# Substitutions in a minibinder against Leuconostoc ADP-ribose pyrophosphatase

Target, ADP-ribose pyrophosphatase from Leuconostoc: MVAYRETVTSSKIIYEGPIFSVETQDVDLYNGKKAKRDIVRHVPAIGVLAFVDDEHIILEKQWRATIGDFILEIPAGKLDQRDFDEPHHAVERELNEELRMAAGSIEKALGFVETVGFSDAYMHLYVARNLTPIEQNQQLPRDLGETMDLVTMSFSEVKSLFDSGKLIDQKTVTAFLYWNYLRG

Starting minibinder: MRRLFDASDPASRRRFAKAVLDLINKVIPEDKGRAGRLSKYVRFPEGNPRVMAFTFALALFRLLEKHGGRMSPEQRRRAERYLRALRRYARENR

A model of the two together, with the target as the first chain:
Amino acid sequence: MVAYRETVTSSKIIYEGPIFSVETQDVDLYNGKKAKRDIVRHVPAIGVLAFVDDEHIILEKQWRATIGDFILEIPAGKLDQRDFDEPHHAVERELNEELRMAAGSIEKALGFVETVGFSDAYMHLYVARNLTPIEQNQQLPRDLGETMDLVTMSFSEVKSLFDSGKLIDQKTVTAFLYWNYLRG
Amino acid sequence: MRRLFDASDPASRRRFAKAVLDLINKVIPEDKGRAGRLSKYVRFPEGNPRVMAFTFALALFRLLEKHGGRMSPEQRRRAERYLRALRRYARENR
Repeated sequence: MVAYRETVTSSKIIYEGPIFSVETQDVDLYNGKKAKRDIVRHVPAIGVLAFVDDEHIILEKQWRATIGDFILEIPAGKLDQRDFDEPHHAVERELNEELRMAAGSIEKALGFVETVGFSDAYMHLYVARNLTPIEQNQQLPRDLGETMDLVTMSFSEVKSLFDSGKLIDQKTVTAFLYWNYLRG
Repeated sequence: MRRLFDASDPASRRRFAKAVLDLINKVIPEDKGRAGRLSKYVRFPEGNPRVMAFTFALALFRLLEKHGGRMSPEQRRRAERYLRALRRYARENR
């Protein structure tokens, strides 16, 4: 017996949408008691700390239905199955689609589960440097959702947002803190 | 003669910035009057040539992609020439 493990005794998908599903589970606890678990099942994603130079990054100002407002975020995209073993390919694709840039280097920074209490969504954070405008014939198709604003911001501008509590997207806060760590 | 975009020469940077902004304003006159959505990508040309190059490229890609149907062949060739100059700069100054 493994202490603190739960045993799933039943599972049911109660919602299935285009970007996630919701699963309910009945579980047996280690102490013989029973519980219910509600789980959001989400594909993993990449996020990109994209350096224009050592002091400037690119952010996206995107409308977010969950908040009912515009939120500043690092570029991010979902992985599809072809990228699960090679997430850096998704980074190249996202930089082309969102920024029309190719990176001279792409390095993994860290990975994390975004909201582990109920969601398995996993974020792969990357650093991209030495960005170069792509050739016209290398452009990938953009989604209809390409209406977001792109903003080039310095470290001090992003820090000001962080200090005033206005940088509120978790992957973006994590990227900023990682950037701050790189500077030290 | 001078290159179209010489990052080491402030006068060259200012001439290039003017050329790009003039092109945008000819294609989308209304962009200028509403704090232009493309013009907001253009940062100070004299402060940081790499930020300038990056932001000008973003604006030019958006111009071609969203407003290409309004552009004459000459205007499209000019936008593409500006992008080539910026791409050369970026490759040479990694």

All structures and binding changes described here were computed, and none was measured in the lab.

## Round 1: E65D

Due to E65D, the predicted interaction was severely undermined. E65, on binder helix 3, had formed salt bridges with target R100 and R142. Aspartate kept the charge on a shorter side chain, yet the variant could not be docked reliably, so reach may have mattered in this background. The starting design remained the template, the best design so far.

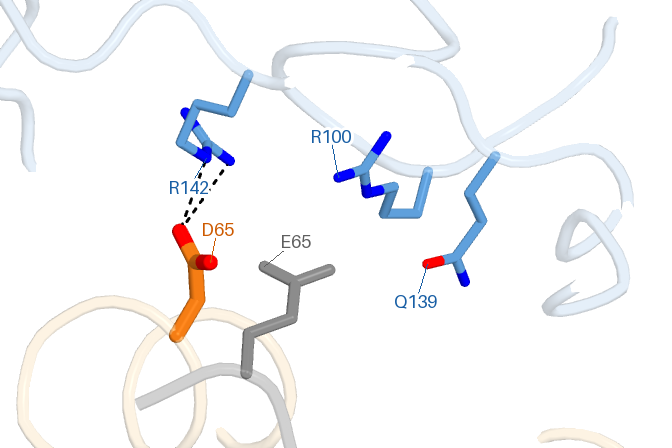
E65D near target R100, Q139 and R142, with the old side chain gray, the new one orange and target residues blue. Here and below, any dashes link polar atoms that lie close in one sampled model; the text follows the consensus of the predictions, so the two can differ.

## Round 2: F61M, R62Y, E65G

The combined F61M, R62Y and E65G change hurt predicted binding badly. On helix 3, F61 had rested against target R100, P133, I134 and Q139. Replacing R62 removed a positive charge near target R142, but glycine forfeited the E65 salt bridges and may have loosened the helix. No dependable complex emerged, and the template was kept.

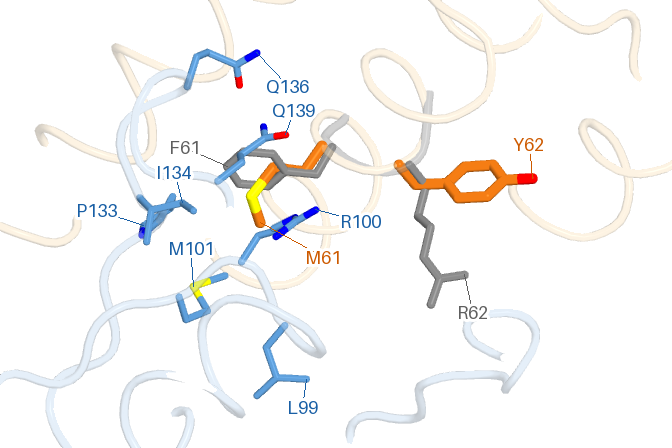
F61M and R62Y, laid onto the template's pose, near target R100, P133, I134 and Q139.

## Round 3: A57R, K66R

The verdict on the A57R, K66R variant was a greatly impaired binder in the prediction. Binder A57 had sat against target P133, whereas K66 only grazed target E146. A long, charged arginine beside the proline seemed the likelier problem, although the variant's placement was too uncertain to tell. Both substitutions were dropped.

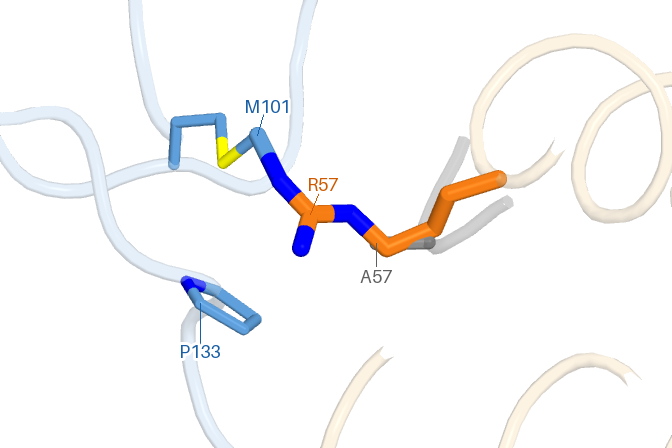
A57R beside target M101 and P133.

## Round 4: F54R, L83M, R94L

F54R, L83M and R94L were flagged for a possible affinity loss, predicted to be large. Binder F54 had nestled among target V52, I58 and M101, a nonpolar patch that would be expected to resist a buried charge. L83, on helix 4, had merely brushed target Q136, and terminal R94 had leaned on target N130. The model found no convincing arrangement, and the template stood.

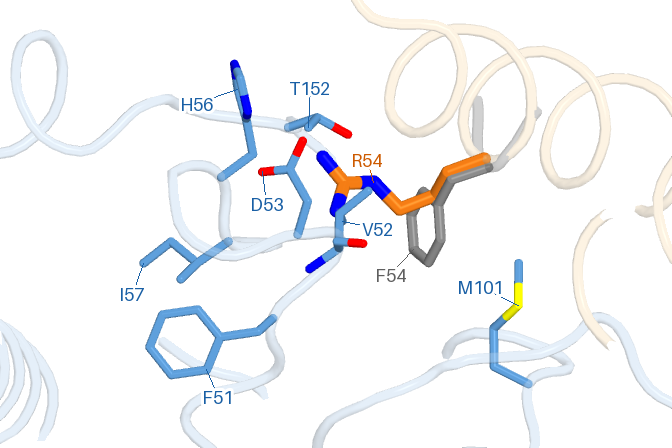
F54R, laid onto the template's pose, near target V52, H56 and M101.

## Round 5: R50E, L83W

R50E with L83W was annotated as strongly affinity-reducing in the model. R50, on binder helix 3, had hydrogen-bonded to the backbone of target V52 and L131. Glutamate cannot donate such bonds and might also have been repelled by target D53, while tryptophan added bulk at the interface edge. The docking was unreliable, and neither substitution was retained.

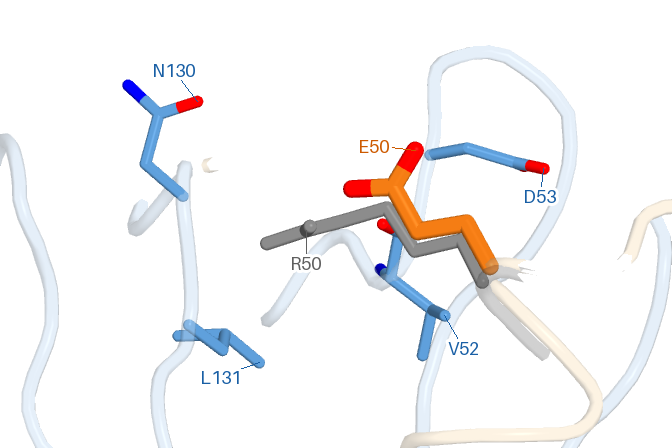
R50E near target V52, D53, N130 and L131.

## Round 6: R37Y, R62T, R87Q

Modelled with the target, the R37Y, R62T, R87Q variant appeared to be a far weaker binder. Binder R37 had made no lasting contact, and R62 had sat near a like charge. R87, on helix 4, had bonded to the backbone of target P133 and I134 and formed a salt bridge with E135. Losing that charge was a plausible cause, but the variant had no trustworthy pose to inspect. The template was unchanged.

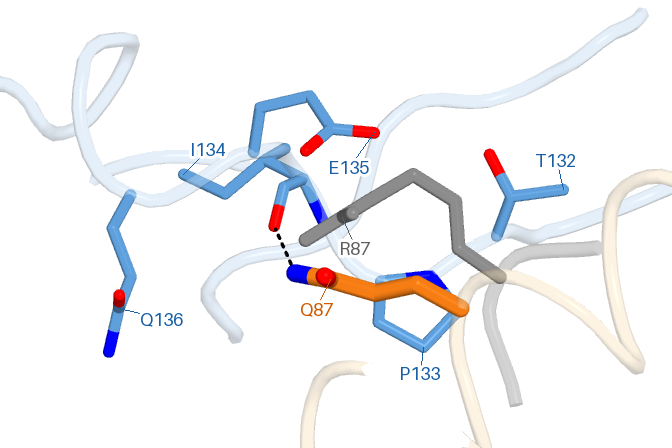
R87Q near target P133, I134 and E135.

## Round 7: R37M, R50Q

Due to R37M and R50Q, the computed interaction was undermined. Binder position 37, on helix 2, lacked a stable contact before and after. Q50 only skimmed target V52 and D53, without arginine's backbone hydrogen bonds, and the salt bridge from binder K40 to target D149 also disappeared. Together with round 5, this suggested that position 50 needed a long hydrogen-bond donor. The pair was discarded.

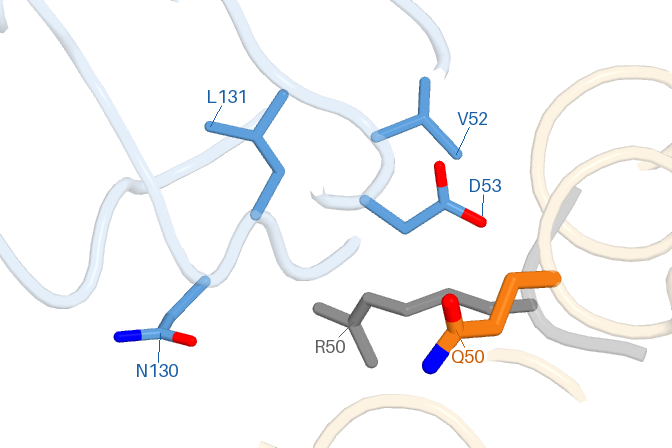
R50Q near target V52, D53 and L131.

## Round 8: F54W, L58S, E65L

The F54W, L58S and E65L change hurt modelled binding severely. Tryptophan may have crowded the patch occupied by binder F54. Serine removed the leucine that had lain against target L99 and L150, and L65 could not pair with the target's arginines. With no credible complex, these effects could not be separated, and the template stayed.

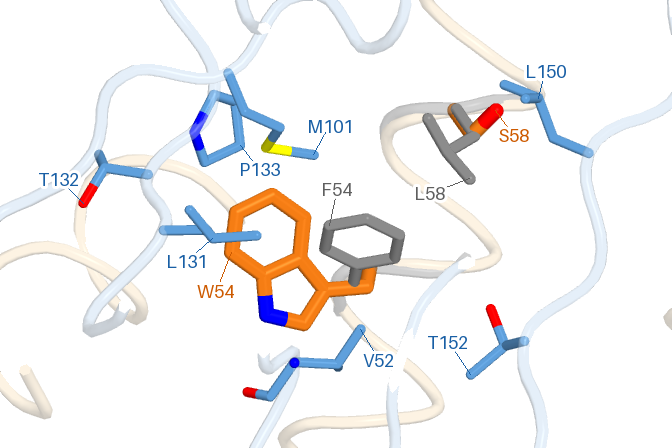
F54W and L58S, laid onto the template's pose, near target V52, M101 and L150.

## Round 9: A90L

For A90L, the predicted verdict was an impaired binder. On helix 4, A90 had touched target T132; leucine met P133 instead, and the binder shifted. Binder A57 and F61 lost contact with that proline, and K40 lost its salt bridge to target D149. Despite a new hydrogen bond from binder T55 to target T152, the larger residue apparently fitted less well. Alanine was kept.

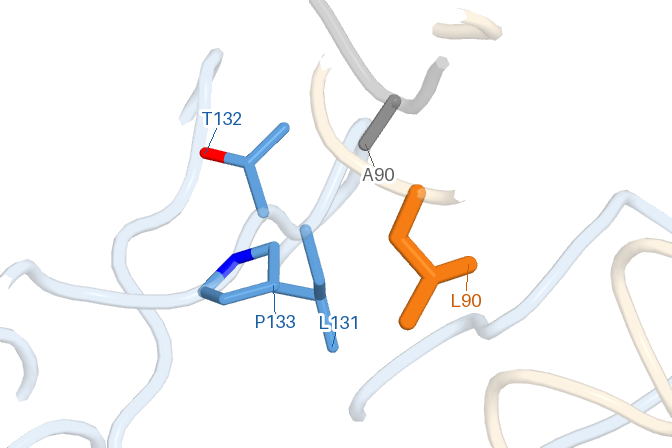
A90L beside target L131, T132 and P133.

## Round 10: F54Y, F61M, E65T

F54Y, F61M and E65T drew a flag for a large predicted affinity loss. Tyrosine brought a hydroxyl toward the target's nonpolar patch, methionine replaced the ring that had lain on target P133, and threonine removed the charge facing target R100 and R142. Any of these could have contributed, as the binder's position was left unresolved. None was carried forward.

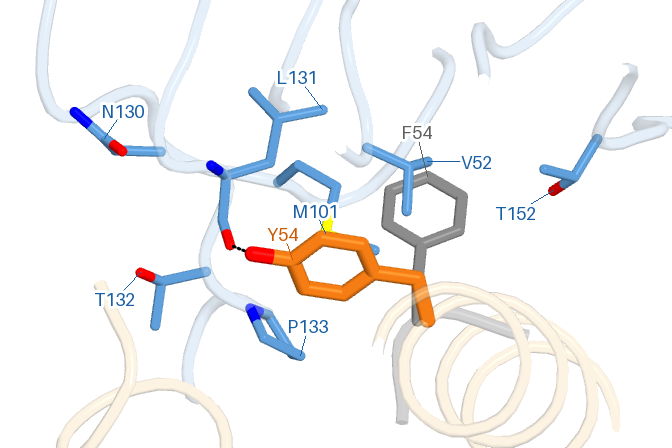
F54Y near target V52, M101, L131 and P133.

## Round 11: F61N, E65D

F61N with E65D was annotated as affinity-enhancing in the prediction. Binder N61 gave up phenylalanine's contacts with target P133 and I134, but stayed against R100 and hydrogen-bonded to Q139. Binder D65 formed salt bridges with target R100 and R142 and also lay against R142.

E65D alone had fared very poorly, so F61N made the difference in that background. Perhaps the smaller, polar neighbor let the short aspartate reach its partners, though F61N was never tried alone. This variant became the template.

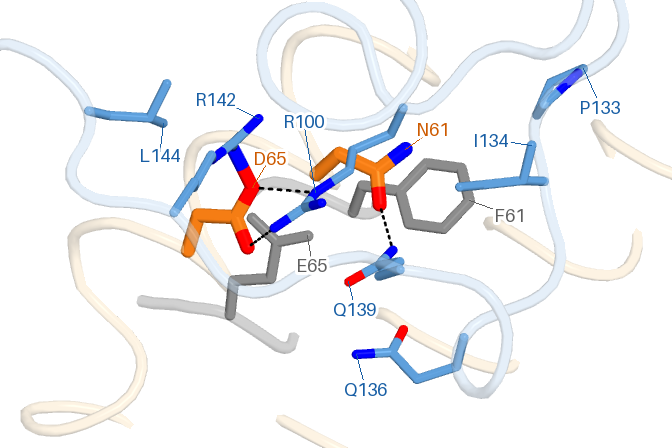
F61N and E65D near target R100, Q139 and R142.

## Round 12: D65R, K66E

In the modelled complex, the D65R, K66E variant seemed a much weaker binder. The first substitution turned the binder's partner for target R100 and R142 into a like charge. The second put an acid where K66 had lightly touched target E146 and T147. Repulsion at either site could have explained the lack of a reliable pose. The round 11 template was retained.

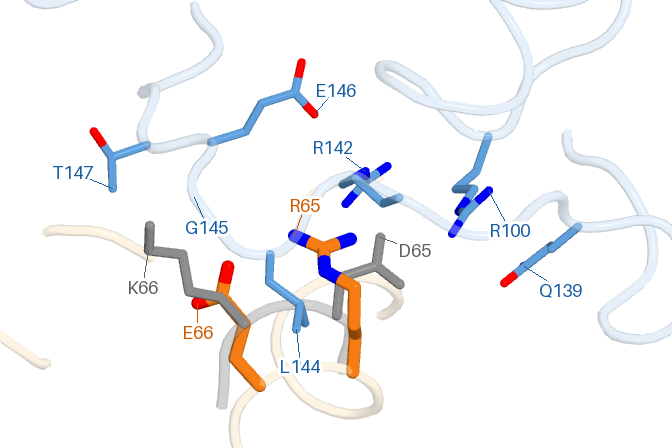
D65R and K66E near target R100, R142, E146 and T147.

## Round 13: R13L

Due to R13L, the predicted interaction was reinforced. Neither arginine nor leucine at this helix 1 position made persistent contact with the target, and elsewhere binder R62 stopped resting on target L150. The contacts did not explain the gain, which may have arisen through the binder's own fold. L13 joined the template.

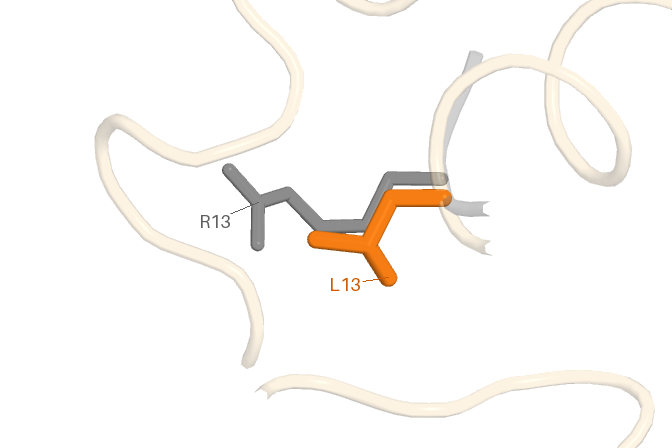
R13L, with no target residue close enough to be drawn.

## Round 14: A11E, T55D, A57V

The A11E, T55D and A57V change helped predicted binding. Binder position 11, on helix 1, remained without a steady target contact. On helix 3, D55 preserved threonine's hydrogen bond to target T152 and added packing there, while V57 offered target P133 a larger nonpolar side chain than alanine had.

Binder R62 gained a salt bridge with target D149 as R37 lost one, and R50 recovered its bond to the target L131 backbone, lost in round 11. No single substitution could be credited, and all three entered the template.

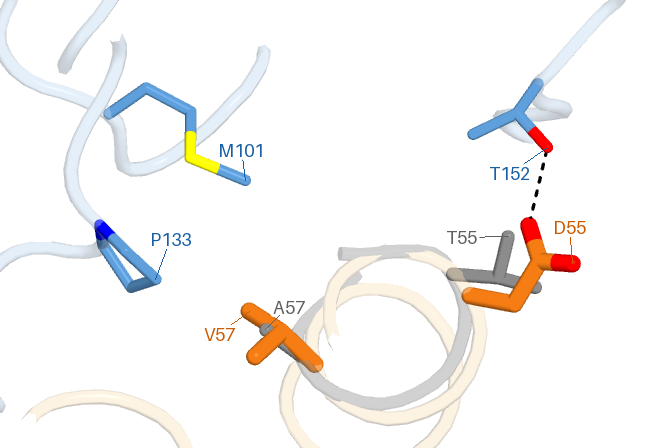
A57V and T55D near target M101, P133 and T152.

## Round 15: R91W

The computed verdict on R91W was an essentially equivalent binder. In this template, R91 on helix 4 had only glancing contact with target T132 and E135. Tryptophan settled against T132 without evident benefit, suggesting a tolerant edge position. The template kept arginine.

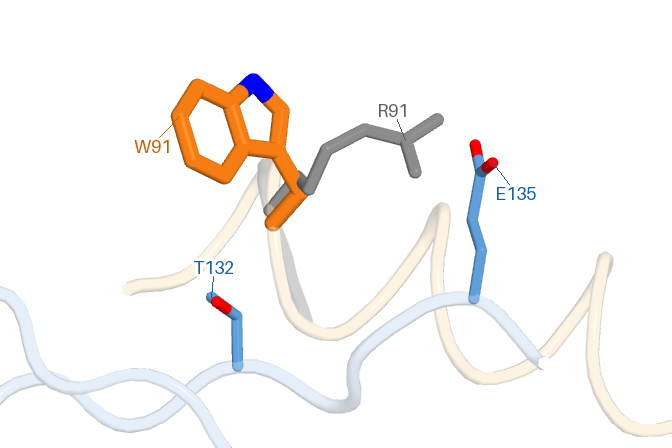
R91W near target T132 and E135.

## Round 16: F54L, D55T, V57A

F54L, D55T and V57A were flagged as having little predicted effect on affinity. Binder L54 held phenylalanine's contacts with target V52, M101 and P133, though not L131. Restored T55 still hydrogen-bonded to target T152, and restored A57 still touched P133. Leucine apparently served the nonpolar patch adequately in this combination, but the template was not replaced.

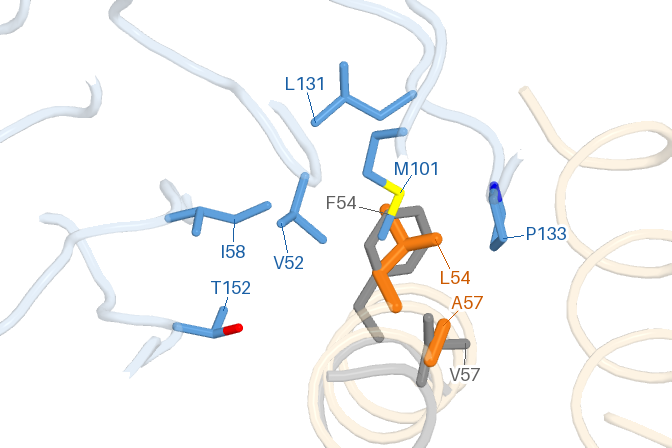
F54L and V57A near target V52, M101, L131 and P133.

## Final design and target preferences

The best design came from round 14 and carried A11E, R13L, T55D, A57V, F61N and E65D. It had a confidently modelled interface and was predicted to bind far better than the start.

Final sequence: MRRLFDASDPESLRRFAKAVLDLINKVIPEDKGRAGRLSKYVRFPEGNPRVMAFDFVLALNRLLDKHGGRMSPEQRRRAERYLRALRRYARENR

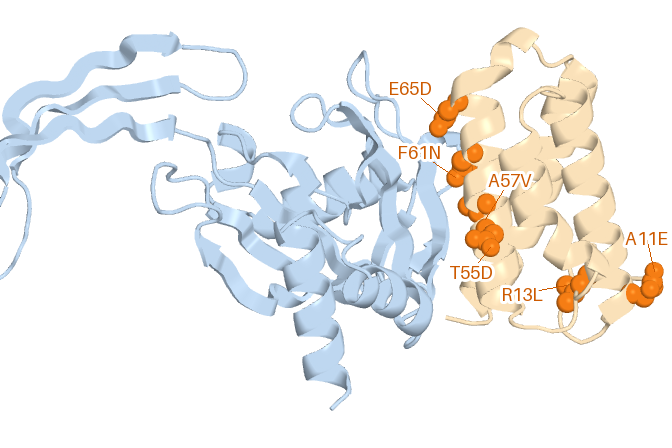
The final complex, with the target pale blue, the binder pale orange and side chains differing from the start as orange spheres.

The predictions favored a nonpolar center on binder helix 3: phenylalanine or possibly leucine at 54 against target V52, M101 and P133, valine or alanine at 57 on P133, and L58 on L150. Binder V51 covered target H56, and helix 4 fitted best with a small residue at 90.

Around that center, they favored R50 bonding to the target V52 and L131 backbone, aspartate or threonine at 55 for target T152, and R87 engaging target I134 and E135. An acid at 65 suited target R142, with aspartate favored only alongside N61, although N61 was not among the final model's main contacts. Binder R34 and R62 paired with target D149, and N48 bonded to target D53.

The models argued against leucine at 90 and against E65D with F61 still present. On the weaker evidence of combined substitutions, they also disfavored replacing R50 or R87, removing or reversing the charge at 65, serine at 58, arginine at 57, and arginine, tyrosine or tryptophan at 54.